The target is a group-specific protein from Bacillaceae, possibly a single domain of it: MLNSLPKEVKISVTRSISSAFEKYMESIQWDEQTYAIDQFLAYWRTYAEENASWFRQLDDEIKRDPRFHEELAEKINDVIEKILNEPPTEQEIRTLNELIGRLGVDDIDYTCKMEAKYHIRRLTEQETGRRSQNGKQ

The starting binder is a nanobody of 118 residues: QVQLVESGGGLVQPGGSLRLSCVASGFTYSTFVSNWFRQAPGKEREFVAGVFTFLEITYYADSVKGRFTVSRDDAKNTVYLQMNSLKPEDTGVYYCKRIDLLDRLDLWGQGTQVTVSS

Predicted complex (target, then binder):
Amino acid sequence: MLNSLPKEVKISVTRSISSAFEKYMESIQWDEQTYAIDQFLAYWRTYAEENASWFRQLDDEIKRDPRFHEELAEKINDVIEKILNEPPTEQEIRTLNELIGRLGVDDIDYTCKMEAKYHIRRLTEQETGRRSQNGKQ
Amino acid sequence: QVQLVESGGGLVQPGGSLRLSCVASGFTYSTFVSNWFRQAPGKEREFVAGVFTFLEITYYADSVKGRFTVSRDDAKNTVYLQMNSLKPEDTGVYYCKRIDLLDRLDLWGQGTQVTVSS
């Protein structure tokens, strides 16, 4: 079912999963104790309804097919596993370490590229705010 | 160990009702798909009904539409199959199958026997 769909539809499905996962994890600040898969699923459903054209374009018959549901579950697991297993680049590691050093913050645990990029964005914003307070010279 | 446990089967007269339960023993979690299947002697296992959490909708084989209802109780981590207006052709072993995300659980229960006869 899912595997037989046009390539652009399959890409749209994959993108909706990864985008919703990133936004969900950002909303909980990558806190492992807050994470709940059912909360991610509710977030992704809303995200797909609002942002993913594949969701509207699929026939209702396909959406109600248990084979499609099983394939979609497999796809979600594969996408999330790939995200969580992708390491940050050397440049991302260097950028994050430089930010940690300049801001004097405690060391940060992260295990994947997406998490590292979240912290780079967070610390960059913190540094910009600190510069605004201190940079009136 | 995580196992799925079906219960609620039994012997019932045509036109009667049964409610099956499927509960995960042990821990679990975020169920993405819960499906009921059945198998009569000498036949292949066939889909009966299911619930797809992502869309919050239930699905039924044509042979059971209007007679069977799937429901969930998340607090008890249980999926139910309410079977009404039972017919002899509904006889078989009923299995629940569950797919959870991230734990990659793709498990079958041991089954519960449903027998519909006069």

The site is mostly helical. It offers hydrophobic side chains, including the target's Ile37, Leu41, Trp44, Leu72 and Ile76, along with basic Arg45, Lys63 and Arg64 and acidic Glu70, Asp78 and Glu81. All three CDR loops of the nanobody reach it. Numbering is sequential along each chain, with no antibody scheme applied. Every structure and binding outcome here is computed, and none is measured. Each trial mutates the binder and is compared with the running best, initially the starting design.

Trial 1 is Phe54→Tyr + Ile99→Arg. In CDR2, Phe54 lies against target Trp44, Arg45 and Phe55, with a backbone hydrogen bond to Arg45, while Ile99 in CDR3 touches target Glu70. The pair is predicted to be deleterious. No reliable pose emerges. Both mutations add polarity at packed positions, but their effects cannot be separated.

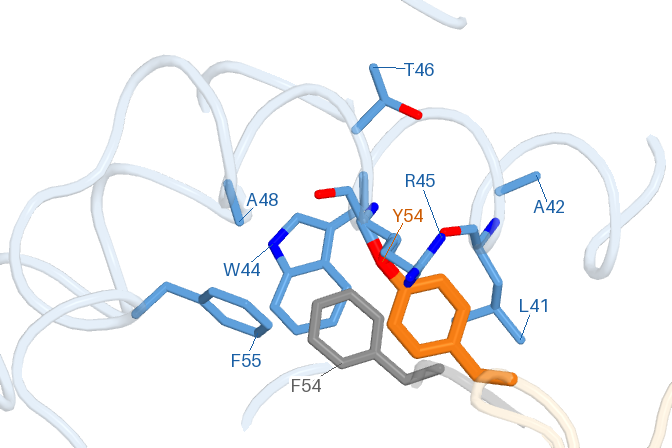
Phe54→Tyr near target Trp44, Arg45 and Phe55, with the old side chain gray, the new one orange and target residues blue. Only one of the repeated predictions is pictured each time, with dashes for its possible hydrogen bonds; the text follows the consensus of the predictions, so the two can differ.

Trial 2, Leu55→Arg, changes a CDR2 residue that rests on target Phe55 and Lys63. It is predicted to be strongly deleterious, and the binder's placement becomes uncertain. A long, positive side chain probably suits neither the aromatic surface nor the neighboring lysine.

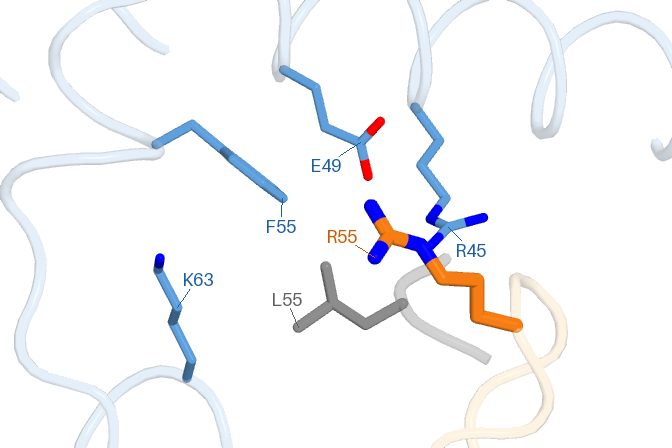
Leu55→Arg, overlaid on the earlier design's pose, with target Arg45, Glu49, Phe55 and Lys63.

Trial 3 is Phe52→Tyr + Phe54→Met, both in CDR2. Phe52 touches target His69, and Phe54 sits against target Trp44, Arg45 and Phe55. The combination is predicted to be beneficial and becomes the running best. Tyr52 keeps His69 and adds target Pro66. Met54 retains Trp44 and the backbone bond to Arg45, and now reaches target His69, Leu72, Ala73 and Ile76. Flexible methionine may follow this surface better than a rigid ring, although the gain belongs to the pair.

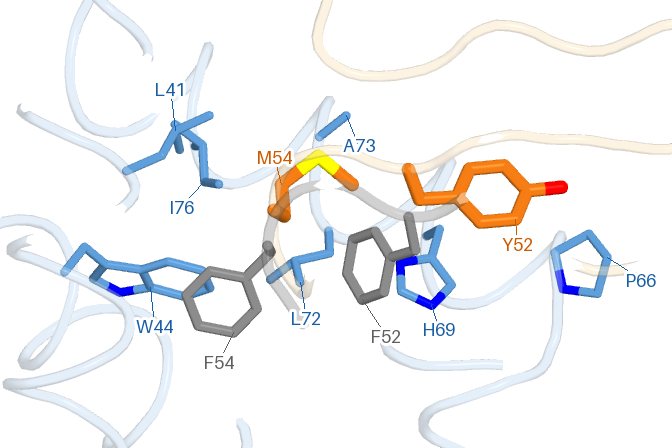
Phe52→Tyr + Phe54→Met among target Trp44, Pro66, His69, Leu72, Ala73 and Ile76.

Trial 4 makes Ile57→Asp, at a CDR2 position touching target His69. This is predicted to be beneficial, and it is carried forward. Asp57 stays against His69 and forms a salt bridge with target Lys63, while binder Leu55 gains contact with target Phe68 and Leu72. Pairing the lysine with an opposite charge is the likely advantage.

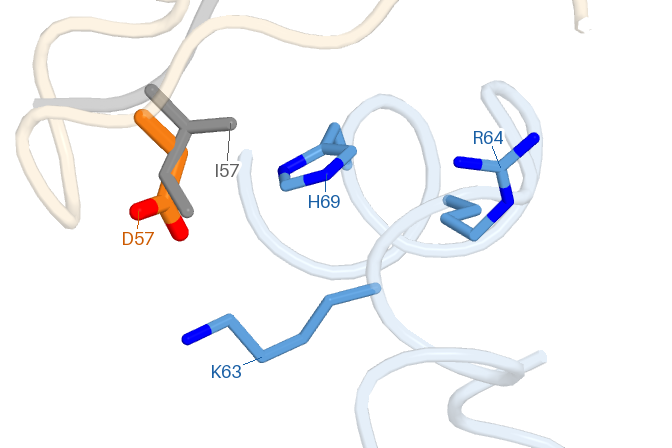
Ile57→Asp with target Lys63, Arg64 and His69.

In trial 5, Val33→Ala shortens a CDR1 side chain lying against target His69 and Glu70. The mutation is predicted to be strongly deleterious. Ala33 has no lasting contact, the pose shifts, and binder Asn35 loses its hydrogen bond to Glu70. Valine's two methyl groups apparently help seat the binder on this helix.

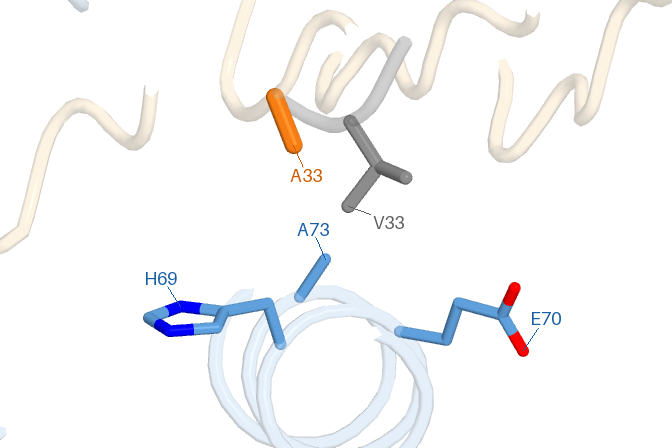
Val33→Ala beside target His69, Glu70 and Ala73.

Trial 6, Asp57→Asn, replaces the acid that pairs with target Lys63 and touches His69. It is predicted to be deleterious. Asn57 only grazes those residues, and the salt bridge is gone. Since asparagine has nearly the shape of aspartate, the comparison points to charge as the useful property.

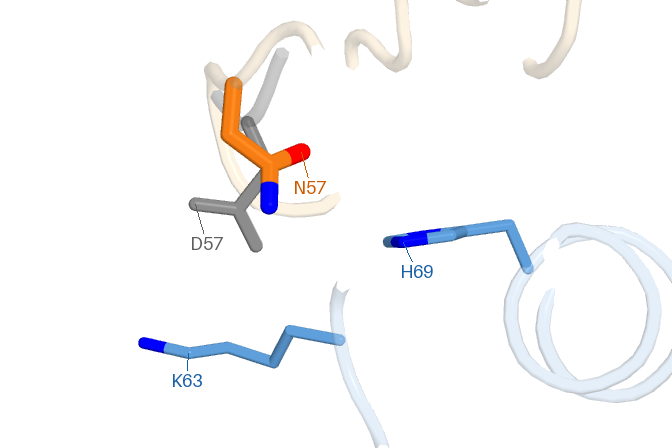
Asp57→Asn with target Lys63 and His69.

Trial 7 combines Met54→Phe + Leu101→Glu. Met54 contacts target His69, Leu72, Ala73 and Ile76 and bonds through its backbone to Arg45, while Leu101 in CDR3 touches target Ile37. Together they are predicted to be strongly deleterious, leaving no dependable pose. A carboxylate may be costly beside isoleucine and the restored ring may fit poorly, but either or both could be responsible.

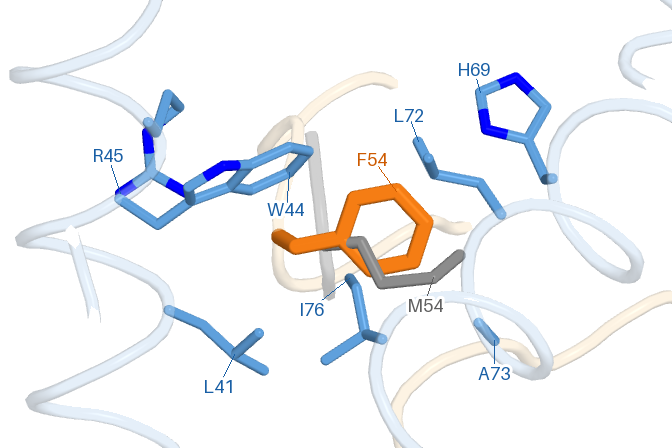
Met54→Phe with target Leu41, Trp44, Arg45, His69, Leu72, Ala73 and Ile76.

Trial 8 is Leu101→Val, at the same CDR3 contact with target Ile37. The change is predicted to be beneficial and joins the running best. Val101 still touches Ile37, and binder framework residue Phe37 gains contact with target Pro66. The smaller hydrophobic residue may let the binder settle more comfortably, though the local contacts do not explain the gain.

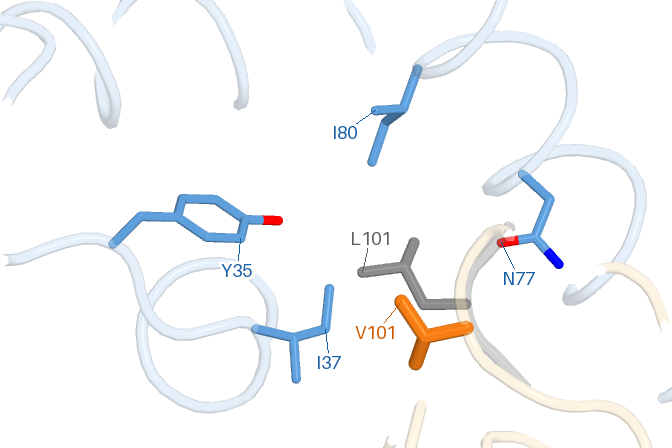
Leu101→Val near target Tyr35, Ile37, Asn77 and Ile80.

Trial 9, Asp100→Thr, concerns a CDR3 residue whose backbone hydrogen-bonds to target Asn77. It is predicted to be neutral, so the running best keeps Asp100. Thr100 makes the same bond. A main-chain interaction can survive a change of side chain, and the negative charge seems dispensable here.

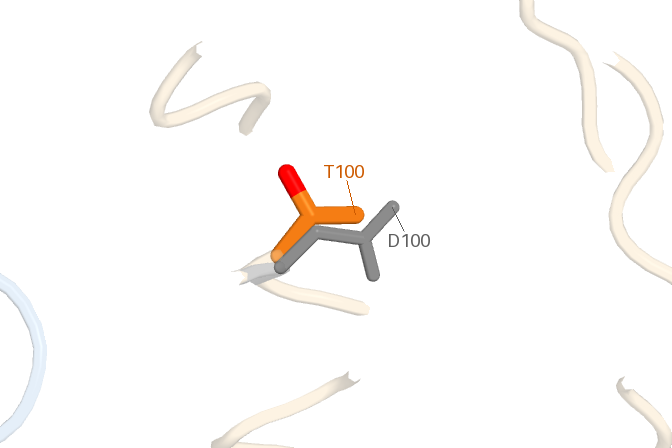
Asp100→Thr, with no target residue near enough to be drawn.

Trial 10 applies Ile99→Thr to the CDR3 residue resting on target Glu70. This mutation is predicted to be strongly deleterious. Thr99 merely brushes Glu70 and Ala73, and binder Met54 loses its backbone bond to target Arg45. Threonine keeps the branched shape but is smaller and more polar, so nonpolar bulk probably matters, even against a glutamate, whose stem offers a packing surface.

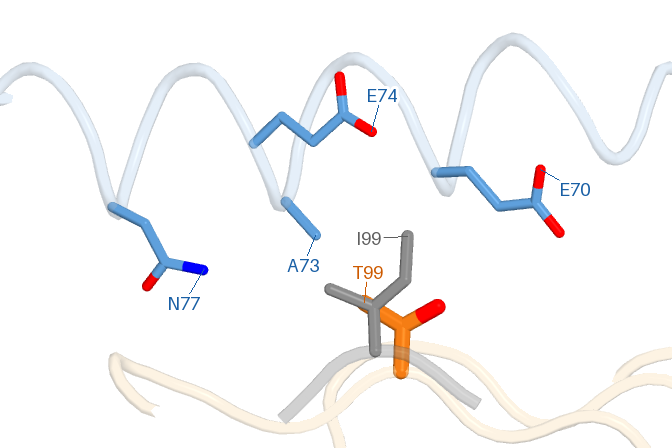
Ile99→Thr with target Glu70, Ala73, Glu74 and Asn77.

In trial 11, Phe32→Tyr adds a hydroxyl to the CDR1 ring nestled among target Ile37, Leu41, Ala73, Ile76 and Asn77. The addition is predicted to be strongly deleterious. Tyr32 holds no persistent contact with the target. This largely hydrophobic pocket probably lacks either the room or a suitable hydrogen-bond partner for the hydroxyl.

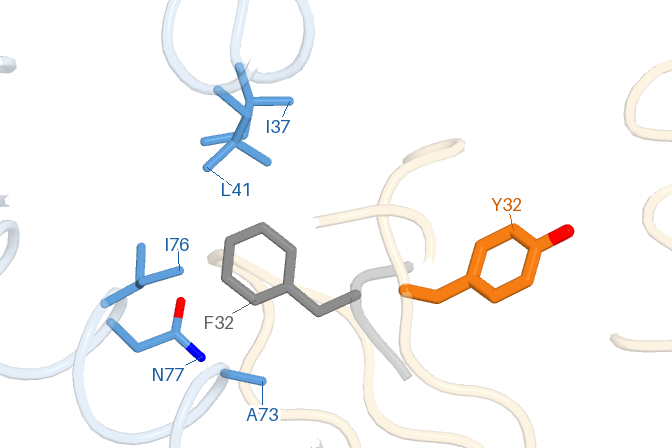
Phe32→Tyr among target Ile37, Leu41, Ala73, Ile76 and Asn77.

Trial 12 is Thr31→Ser + Asp57→Ile. Thr31 in CDR1 has no regular target contact, whereas Asp57 pairs with target Lys63 and touches His69. The two are predicted to be strongly deleterious. Ser31 also stays clear of the target, Ile57 scarcely reaches Lys63, and binder Phe32 loses target Ile37 and Asn77. The missing salt bridge is a likely cause, in line with trials 4 and 6, though Ser31 may contribute.

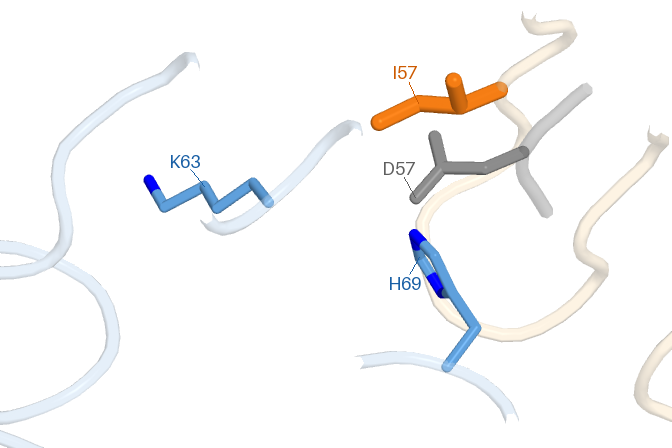
Asp57→Ile with target Lys63 and His69.

Trial 13, Glu56→Asp, shortens a CDR2 acid that lies against target Arg45 and forms a salt bridge with it. The exchange is predicted to be neutral and is not kept. Asp56 still touches Arg45 but no longer makes the bridge. This particular ion pair seems to add little, perhaps because a nearby negative charge is enough.

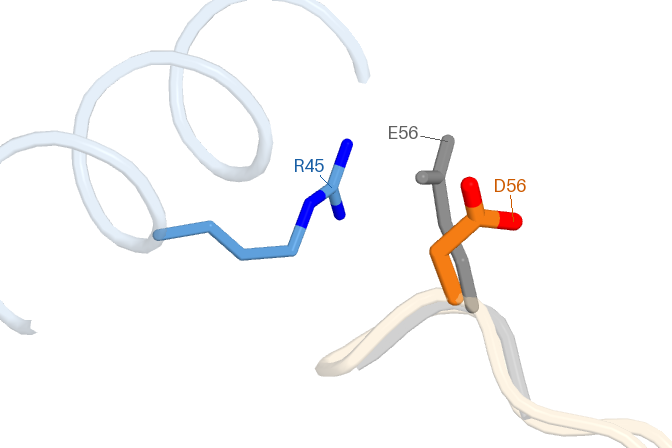
Glu56→Asp beside target Arg45.

Trial 14 makes Tyr59→Asn in CDR2. The tyrosine hydrogen-bonds to target Asp60 and lies against Lys63, Arg64 and His69. The mutation is predicted to be neutral, and Tyr59 stays. Asn59 keeps contact with Arg64 and hydrogen-bonds to the target backbone at Lys63 and Arg64, which may compensate for the missing ring.

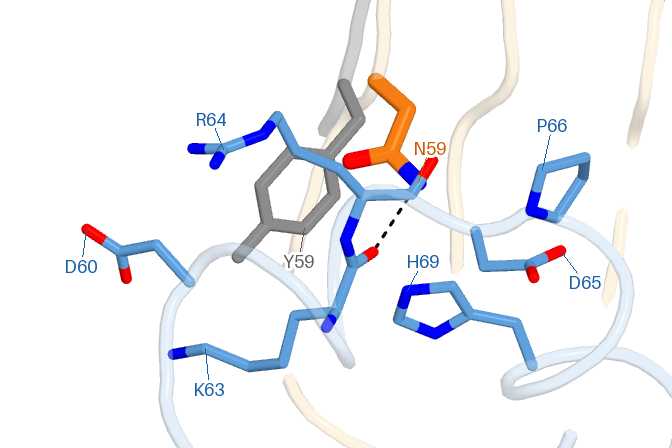
Tyr59→Asn near target Asp60, Lys63, Arg64 and His69.

Trial 15, Asp100→Glu, lengthens the CDR3 residue whose backbone bonds to target Asn77. It is predicted to be strongly deleterious. Glu100 hardly meets Asn77, the bond disappears, and binder Phe32 trades target Ile37 and Asn77 for Trp44 and Leu72. Because threonine is tolerated and glutamate preserves the original charge, the likelier problem is that a longer side chain disturbs the loop.

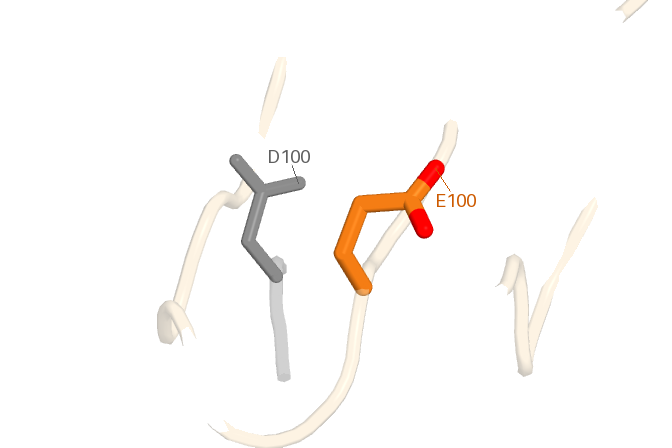
Asp100→Glu, with no target residue within drawing range.

In trial 16, Leu55→Val alters a CDR2 residue that now lies against target Trp44, Phe68 and Leu72. The substitution is predicted to be strongly deleterious. Val55 touches target His69 instead, and binder Phe32 again slips from Ile37 and Asn77. Taken with the arginine variant, this suggests that the position needs both hydrophobicity and leucine's reach.

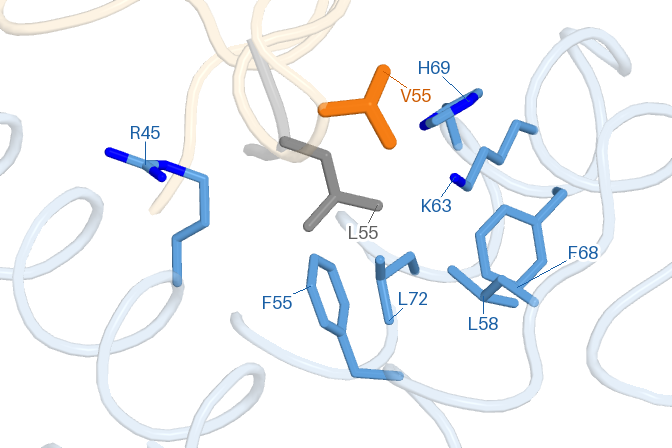
Leu55→Val with target Phe55, Lys63, Phe68, His69 and Leu72.

Trial 17 pairs Ser30→Gly + Tyr52→Asn. Ser30 in CDR1 skims target Ile37, and Tyr52 rests on target His69. The result is predicted to be deleterious. Gly30 still skims Ile37 and Asn52 both touches and hydrogen-bonds to His69, but binder Phe32 shifts and Val33 loses target Glu70. The new bond may be a poor exchange for an aromatic ring, or glycine may loosen CDR1, and this trial cannot distinguish the two.

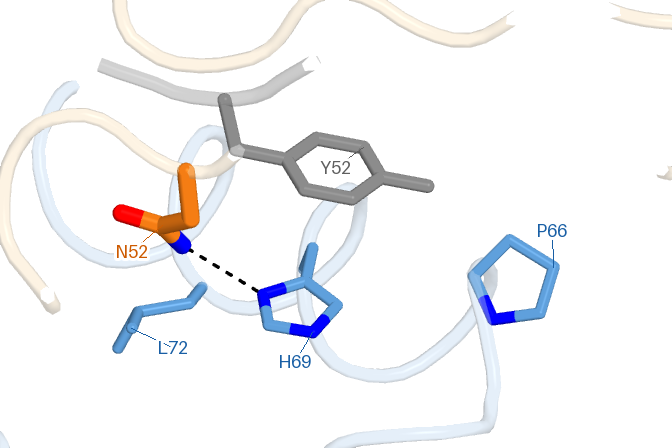
Tyr52→Asn with target Pro66, His69 and Leu72.

Trial 18 is Tyr59→Ser, replacing the residue that bonds to target Asp60 and touches Lys63, Arg64 and His69. This is predicted to be neutral, leaving the running best unchanged. Ser59 touches Arg64 and hydrogen-bonds to its backbone. As with asparagine, a small polar residue seems able to stand in for tyrosine.

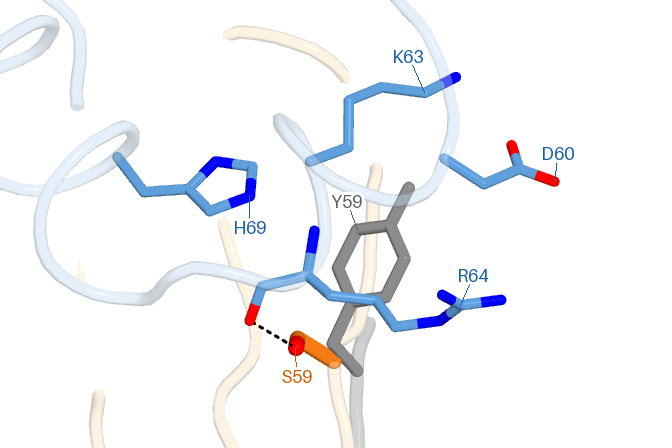
Tyr59→Ser near target Asp60, Lys63, Arg64 and His69.

The overall best is the design from trial 8, carrying Phe52→Tyr + Phe54→Met + Ile57→Asp + Leu101→Val. It is predicted to bind far better than the starting design, with moderate confidence in the modelled interface.

Its sequence is: QVQLVESGGGLVQPGGSLRLSCVASGFTYSTFVSNWFRQAPGKEREFVAGVYTMLEDTYYADSVKGRFTVSRDDAKNTVYLQMNSLKPEDTGVYYCKRIDVLDRLDLWGQGTQVTVSS

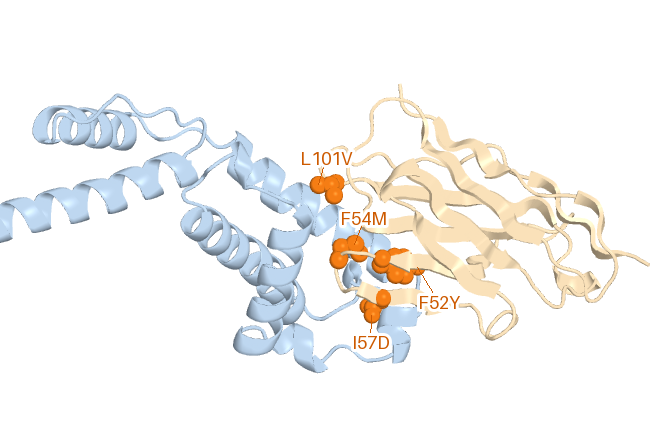
The final complex, with the target pale blue, the binder pale orange and the side chains that differ from the start as orange spheres.

The predictions favor a closely fitted hydrophobic center on the binder. They want Phe32 in the pocket around target Ile37, Leu41 and Ile76, Leu55 against target Trp44, Phe68 and Leu72, and Val33 and Ile99 along the helix bearing target His69 and Glu70. Tyr52 and Met54 are favored as a pair, and valine is preferred to leucine at binder position 101, beside target Ile37.

Among polar contacts, the best supported is a negative charge at binder position 57 facing target Lys63. Binder position 100 favors a short side chain, aspartate or threonine, that preserves the backbone bond to target Asn77. There is more freedom at binder position 56, which accepts either acid, and 59, which accepts tyrosine, asparagine or serine. The salt bridges from binder Lys97 to target Glu70 and from binder Arg104 to target Asp78 and Glu81 are present but untested.

The binder changes that the predictions disfavor are a hydroxyl on the ring at 32, smaller side chains at 33, 55 or 99, arginine at 55, loss of the charge at 57 and glutamate at 100. Several of these look conservative, so at this site chemical similarity is a poor guide unless size and fit are also preserved.